The target is 5-hydroxyisourate hydrolase.

Target sequence: MLFKMFGSQMISLLLLIPLTTWSASVPMVSISSHVLDTTIGKPAEGVMIVSHLLEGKIWKEIGTTFTGKDGRVKSVSPQFLLRNGTYKLFFDVESYFNKTGVESFYPYVEVVFKVNEPVHYHIPLTVTPYSYSTYRGS

Starting nanobody, numbered sequentially along the chain: QVQLQESGGGLVEAGGSLRLSCLGSGLTFDFNVMGWFRQAPGKEREFVASIIIKTGKANYADSVKGRFTISRDNAKNTVYLQMSSLKPEDTAVYYCAGQLEDSPGVWGQGTQVTVSS

Co-folded model of the target and the binder:
């Protein structure tokens, strides 16, 4: 039962099938972060965040961003179309603390997490030179 | 308000070719990256291809490398997906996607591609 249509010719009749507007309303995955320097109780400005997507067994770098004056990054990968998968955020906390002459126990902090729904993911980090915590924020 | 509108879908025989288009429109739209996802019935929406708008650097899913080419025409605010050597497994609704600097991403409405054997 072969079709009568050619690949180079489009029948606008298929455009009358309702575009599944329900599908078009599905939000895209997004990932944000916030770094708080709990040593001083202030946002950590200028922290480098490198984001990665796991492909097979290899971490693919997908973005490099820096926290703003408010310690925030609205998108960790503004040049990457996010999708389901396993992600890693690398936080260059050592370079941040070095700016104020503070020695960090951590050369960096990495947070690995799963993305399996088309929703927003907020990945905050609180950090001192000798401790950190993270959680899934909202 | 930014909108994406796909066109170029249709019915094609296996081994054939199609070119999808995605027109971006709106008062302010500076996409960093645009691309294509697809969704077959009963399956997750999956990544197909993307292009960085400023540089033209493209990325492809392994399943389409060598068969699909993404390109852009910034003067027309349009991104294209040239699909060649189509297989029945390529049958899906194809969605244009775009990522802005400070906003969640934007989807188009989708265009059906059906590859017959």
């Amino acid at each position: 039962m072969l079709f009568k249509m050619f690949g180079s010719q489009m029948i606008s009749l298929l455009l009358l099938i309702p575009l599944t507007t329900w599908s078009a309303s599905v939000p895209m995955v997004s990932i944000s972060s916030h770094v708080l320097d709990t040593t001083i109780g202030k946002p950590a400005e200028g922290v480098m965040i490198v984001s990665h997507l796991l492909e097979g067994k290899i971490w693919k770098e997908i973005g490099t961003t820096f926290t703003g004056k408010d310690g925030r990054v609205k998108s960790v990968s503004p040049q990457f179309l996010l999708r389901n998968g396993t992600y890693k955020l690398f936080f260059d906390v050592e370079s941040y603390f070095n700016k104020t002459g503070v020695e960090s126990f951590y050369p960096y902090v990495e947070v690995v997490f799963k993305v399996n729904e088309p929703v927003h993911y907020h990945i905050p980090l609180t950090v001192t030179p000798y401790s950190y915590s993270t959680y899934r924020g909202s | 308000q930014v909108q994406l509108q796909e066109s170029g879908g249709g019915l094609v025989e296996a081994g054939g070719s199609l070119r999808l288009s995605c027109l971006g429109s709106g008062l302010t739209f500076d996409f960093n990256v645009m691309g294509w996802f697809r969704q077959a019935p009963g399956k997750e929406r999956e990544f197909v291809a993307s292009i960085i708008i400023k540089t033209g650097k493209a990325n492809y899913a392994d399943s389409v490398k060598g068969r699909f080419t993404i390109s852009r025409d910034n003067a027309k605010n349009t991104v294209y997906l040239q699909m060649s050597s189509l297989k029945p497994e390529d049958t899906a609704v194809y969605y244009c996607a775009g990522q802005l600097e400070d906003s969640p991403g934007v989807w188009g409405q989708g265009t059906q591609v059906t590859v017959s054997s």

The effects described here, structures and outcomes alike, come from a structural model and are plausible predictions that no measurement has verified.

## Variant 1

G35V/G98F ranked far lower than the starting design. Gly35 in CDR1 and Gly98 in CDR3 had both grazed the target's Leu81, and Gly98 its Met28 too. The variant could not be placed with confidence, so crowding around Leu81 was only a possible explanation.

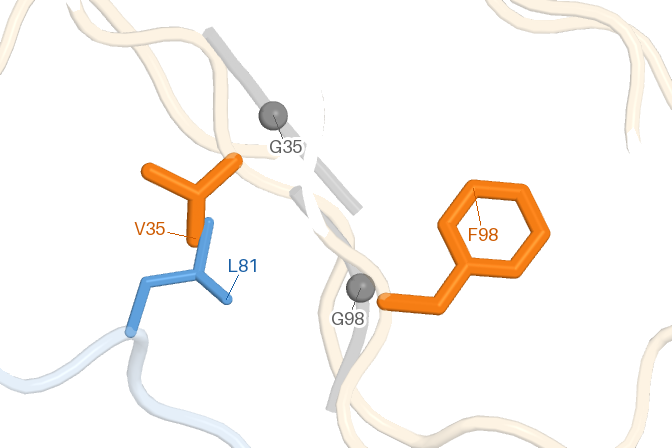
G35V/G98F laid onto the earlier pose near target Leu81, with old side chains gray, new ones orange and target residues blue. Here and below, any dashes link polar atoms that lie close in one sampled model; the text goes by what most predictions agree on, which may be fewer bonds.

## Variant 2

S50W/Q99H was predicted to destabilize the complex greatly. Ser50 in CDR2 had brushed the target's Leu81, while Gln99 in CDR3 lay lightly against Met28, Pro78, Phe80 and Leu81. No reliable pose emerged, perhaps because rigid rings fitted poorly where a small and a flexible side chain had been.

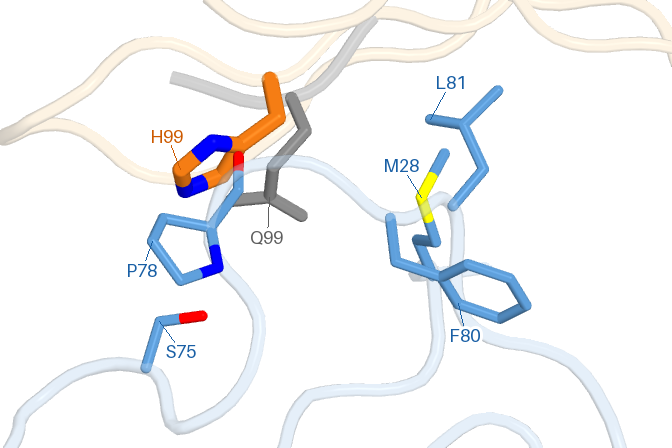
Q99H laid onto the earlier pose, with target Met28, Ser75, Pro78, Phe80 and Leu81.

## Variant 3

By the score, N32F/V33P/L100G was far inferior. In CDR1, Asn32 had hydrogen-bonded to the backbone of target Pro78, and Val33 had packed against target Gln79, Phe80 and Leu81; Leu100 in CDR3 had no lasting contact. The model found no convincing pose. Phenylalanine cannot make that side-chain hydrogen bond, and proline and glycine may have reshaped their loops.

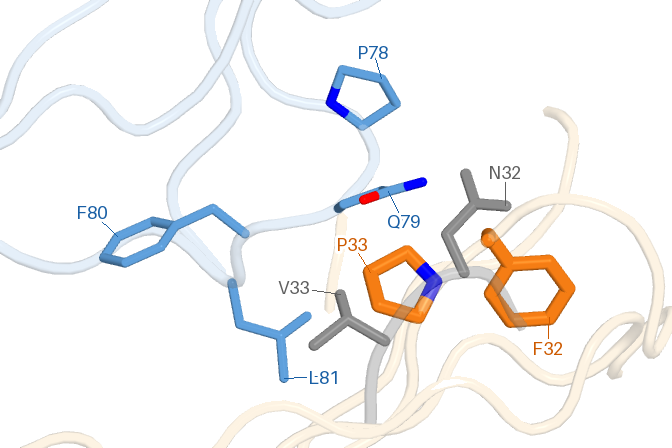
V33P and N32F beside target Pro78, Gln79, Phe80 and Leu81.

## Variant 4

V33T/Q99S ranked far lower. Thr33 hydrogen-bonded to the backbone of target Gln79, and Ser99 to that of Pro78, but of valine's three packing partners only Leu81 remained. The new bonds apparently did not repay the lost packing.

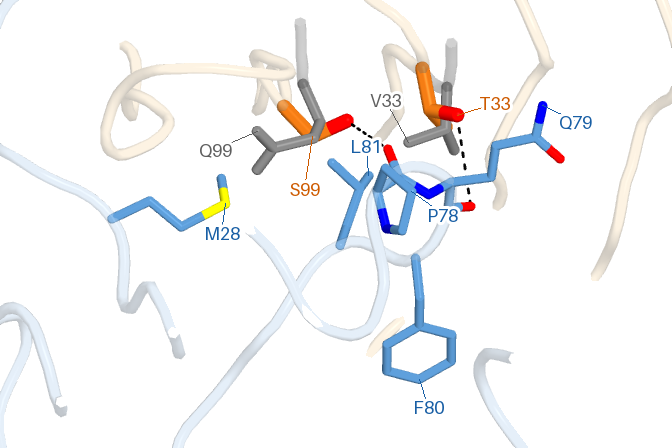
V33T and Q99S with target Met28, Pro78, Gln79, Phe80 and Leu81.

## Variant 5

A large destabilization was predicted for V33T/A97P. Ala97, at the base of CDR3, had packed against the target's Leu81, as had Val33. The pose was now uncertain; proline, lacking a backbone NH, may have disturbed the strand leading into the loop.

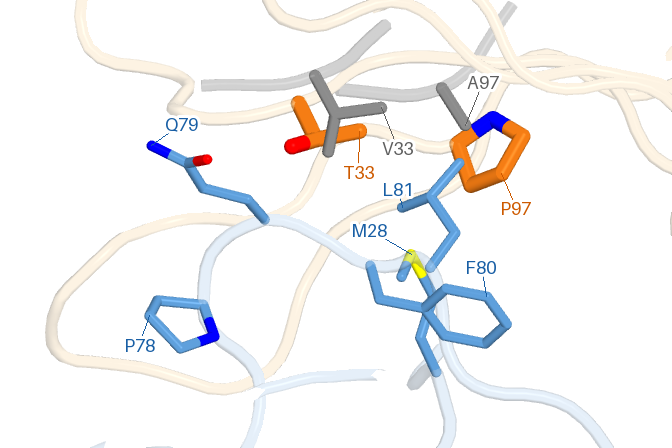
V33T and A97P with target Met28, Pro78, Gln79, Phe80 and Leu81.

## Variant 6

N59D/G98Y was superior by the score and became the best design so far. Asn59 in CDR2 had only skimmed the target's Lys60, whereas Asp59 formed salt bridges with Lys60 and Arg83, despite the like charge of target Glu55 nearby. Tyr98 merely brushed target Met28.

The pose shifted: the binder's Ser50 now packed on Leu81 and its Glu101 on Pro78, while Asn32 lost its hydrogen bond. Charge pairing seemed the likeliest source of the gain, although the two swaps were not separated.

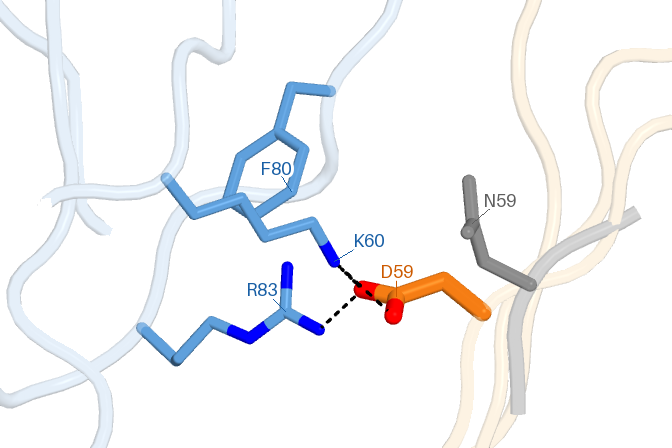
N59D with target Lys60, Phe80 and Arg83.

## Variant 7

F31S/V33I/M34F, all in CDR1, ranked lower than the best design so far. Ile33 kept valine's packing on target Gln79, Phe80 and Leu81, and Phe34 grazed Leu81 as methionine had. Ser31 gave up only faint contacts with Pro78 and Gln79, so the contacts did little to explain the drop.

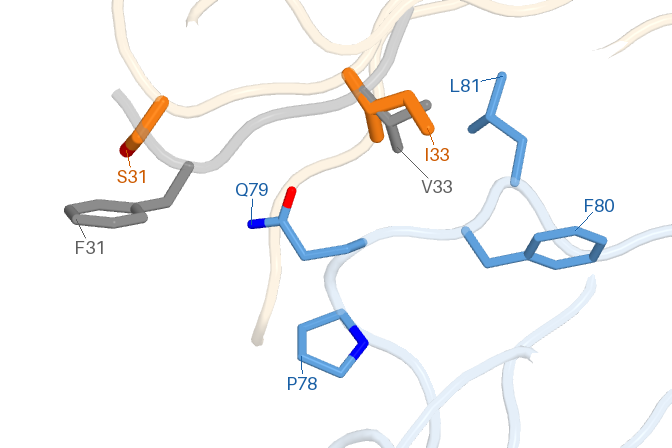
V33I and F31S beside target Pro78, Gln79, Phe80 and Leu81.

## Variant 8

V33K/D59N was predicted to destabilize the complex severely. It put a charge where valine had met the target's hydrophobic Phe80 and Leu81, and removed the one that had paired with Lys60 and Arg83. Either could have accounted for the absence of a trustworthy pose.

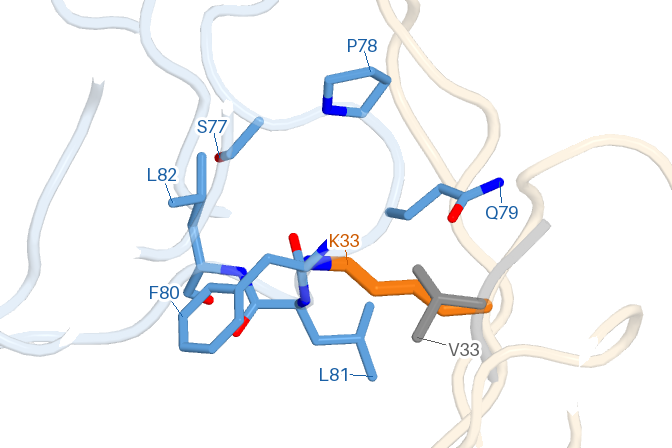
V33K laid onto the earlier pose, with target residues Ser77 through Leu82.

## Variant 9

D59W/Y98Q proved far inferior by the score. Tryptophan could not replace Asp59's salt bridges to target Lys60 and Arg83, while Tyr98 had had only a light touch on Met28 to lose. With no dependable pose to inspect, position 59 was the stronger suspect.

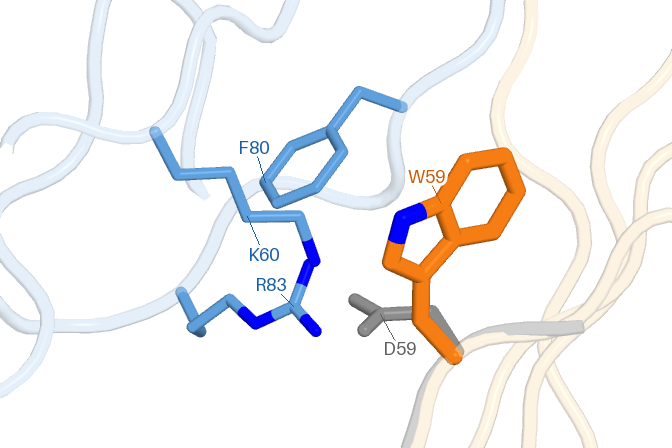
D59W laid onto the earlier pose, with target Lys60, Phe80 and Arg83.

## Variant 10

D59G/A97S ranked far lower and could not be placed reliably. Glycine removed the carboxylate without adding bulk, suggesting that the charge itself mattered. However, serine also put a hydroxyl where Ala97, in the shifted pose, had packed on the target's Met28.

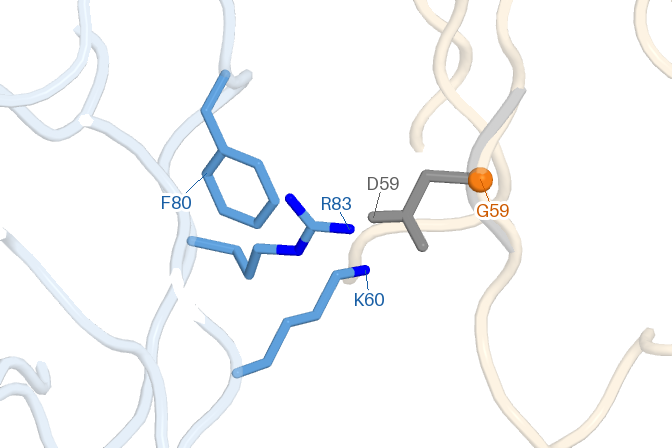
D59G laid onto the earlier pose, with target Lys60, Phe80 and Arg83.

## Variant 11

For G35W/S50M/Y98F, the prediction was a much less stable complex. The binder's Gly35 and Ser50 both bordered target Leu81, and both swaps added considerable bulk, whereas Phe98 only shed a hydroxyl. The pose was unresolved, plausibly because too little room remained for the leucine.

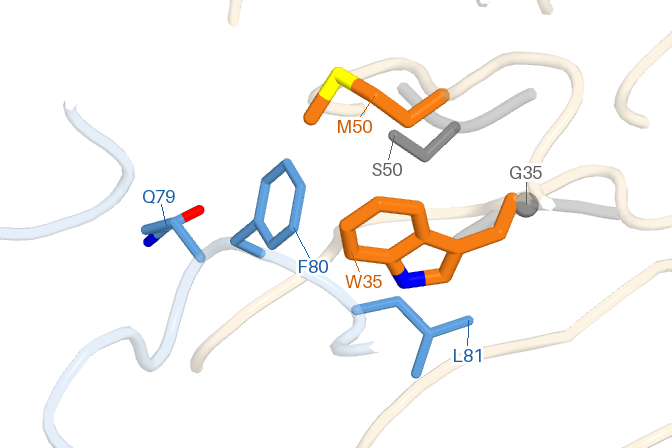
G35W and S50M with target Gln79, Phe80 and Leu81.

## Variant 12

Y98F/Q99D was inferior by the score. Both CDR3 residues still made only glancing contacts, including with target Met28 and Leu81, and the binder's Glu101 lost its packing on Pro78. That loss, or a carboxylate in such nonpolar surroundings, may have been the cost.

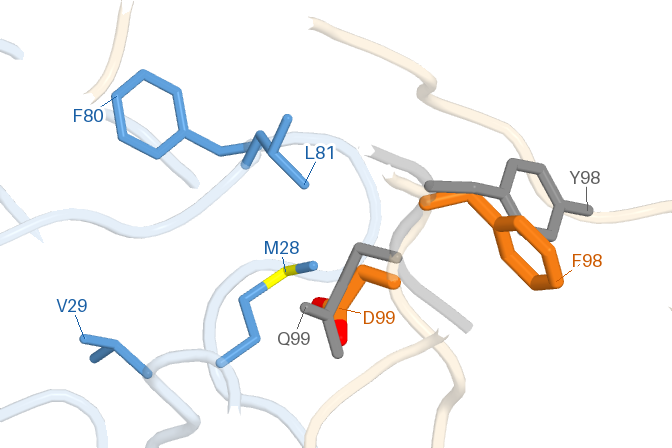
Q99D and Y98F with target Met28, Val29, Phe80 and Leu81.

## Variant 13

F29D/N32A/A58T ranked higher and was carried forward, along with N59D/G98Y, as the best design so far. Positions 29 and 32 in CDR1 and 58 in CDR2 had no steady target contact before or after; Asn32's hydrogen bond had already gone. The contacts left this gain unexplained.

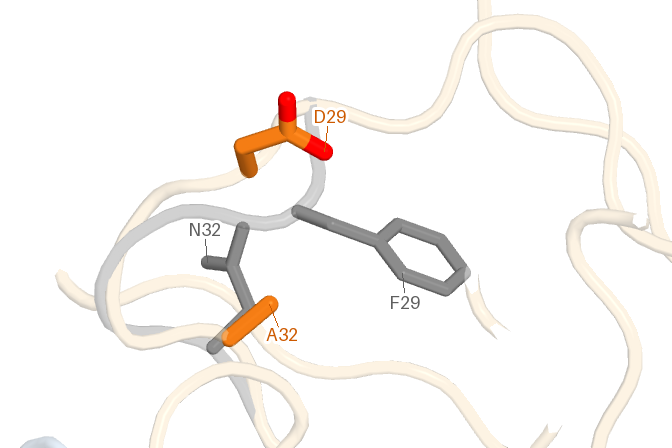
F29D and N32A, with no target residue near enough to draw.

## Variant 14

V33A/T58A/D59N ranked far lower, with no credible pose. Reverting the binder's Thr58 removed no contact, but alanine shortened the side chain that had packed on target Gln79, Phe80 and Leu81, and asparagine could not keep the salt bridges. Two anchors were probably weakened at once.

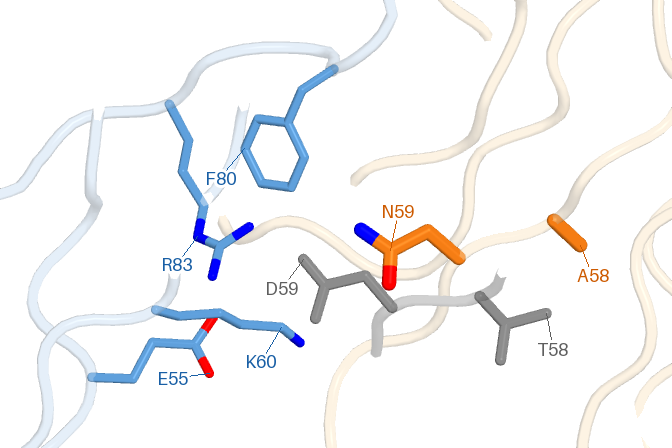
D59N and T58A with target Glu55, Lys60, Phe80 and Arg83.

## Variant 15

D59W/V106M was predicted to be strongly destabilizing, and its placement was uncertain. Val106 in CDR3 had only grazed the target's Met28, so suspicion again fell on losing the pairing between binder Asp59 and target Lys60 and Arg83.

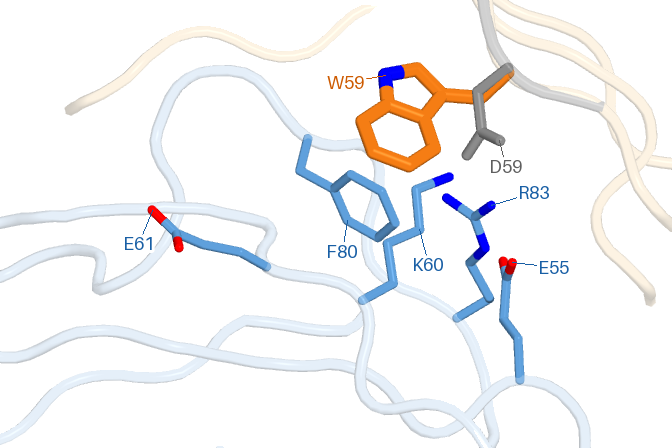
D59W laid onto the earlier pose, with target Glu55, Lys60, Glu61, Phe80 and Arg83.

## Variant 16

The CDR3 pair Y98K/G105A was inferior by the score. Ala105 packed on the target's Met28, which glycine had only brushed, while Lys98 lost tyrosine's light contact with it. The contacts gave no clear reason, though the loop may have needed the ring or the glycine's flexibility.

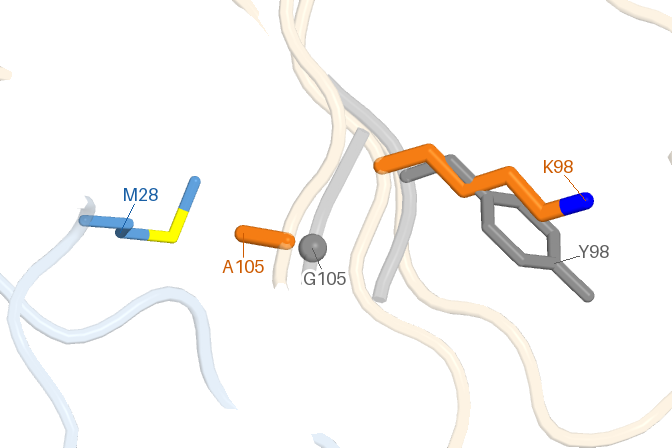
G105A and Y98K beside target Met28.

## Variant 17

M34A/S103G was predicted to stabilize the complex and was kept. Ala34 in CDR1 grazed target Leu81 as before, and Gly103 in CDR3 came lightly against target Ser30 and Ser75.

The larger changes lay elsewhere. The binder's Gln99 now hydrogen-bonded to the backbone of target Phe80 and Leu82 and packed on Leu81 between them, while Val33 lost its packing on Gln79. The smaller residues may have let the loops settle differently, though neither swap could be credited alone.

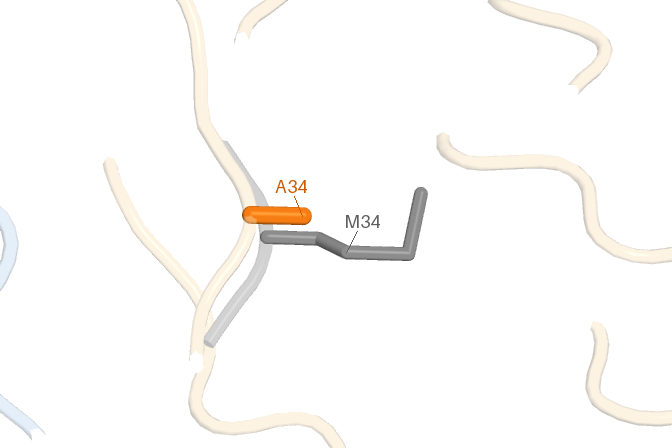
M34A, with no target residue near enough to draw.

## The final design

Variant 17 was the best overall and ranked far higher than the start, with a confidently predicted interface. It carried F29D/N32A/M34A/A58T/N59D/G98Y/S103G.

Final sequence: QVQLQESGGGLVEAGGSLRLSCLGSGLTDDFAVAGWFRQAPGKEREFVASIIIKTGKTDYADSVKGRFTISRDNAKNTVYLQMSSLKPEDTAVYYCAYQLEDGPGVWGQGTQVTVSS

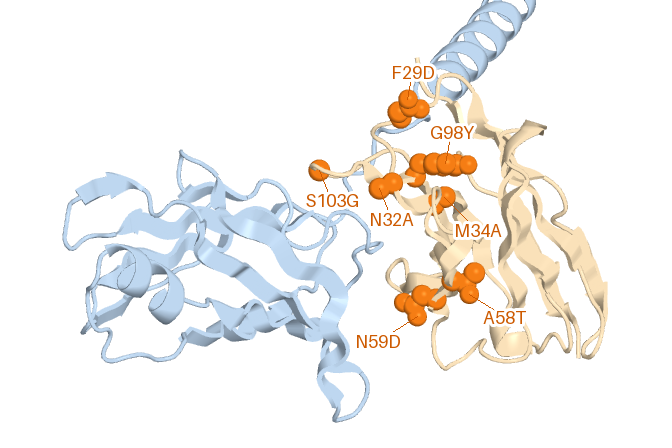
The final complex, with the target pale blue, the binder pale orange and side chains that differ from the start as orange spheres.

## What the target wants

The predictions favored a snug, largely hydrophobic seat for target Leu81, formed by the binder's Val33, Ser50 and Gln99 and framework Phe37 and Phe47. Every variant replacing Val33 ranked lower, least so the one with isoleucine. Gln99 had the reach and the amide to bond with the target backbone on either side of the leucine.

They also favored an acidic side chain at binder position 59, facing target Lys60 and Arg83. Every variant that removed Asp59 ranked far lower, although each carried another swap as well.

Around this core, the binder's Trp107 packed on target Val26 and Met28 and hydrogen-bonded to the backbone of Val26 and Pro27. Binder Ala32 and Ile52 packed on Gln79, Asp102 lay against Lys74, and Glu44 hydrogen-bonded to Asn84. Of these binder positions, only 32 was ever varied.

The predictions argued against bulk at binder positions 35 and 50, polar or charged residues at 33, proline at 33 or 97, and replacing Gln99 or Ala97. Since swaps always came in groups, these are tendencies rather than isolated effects.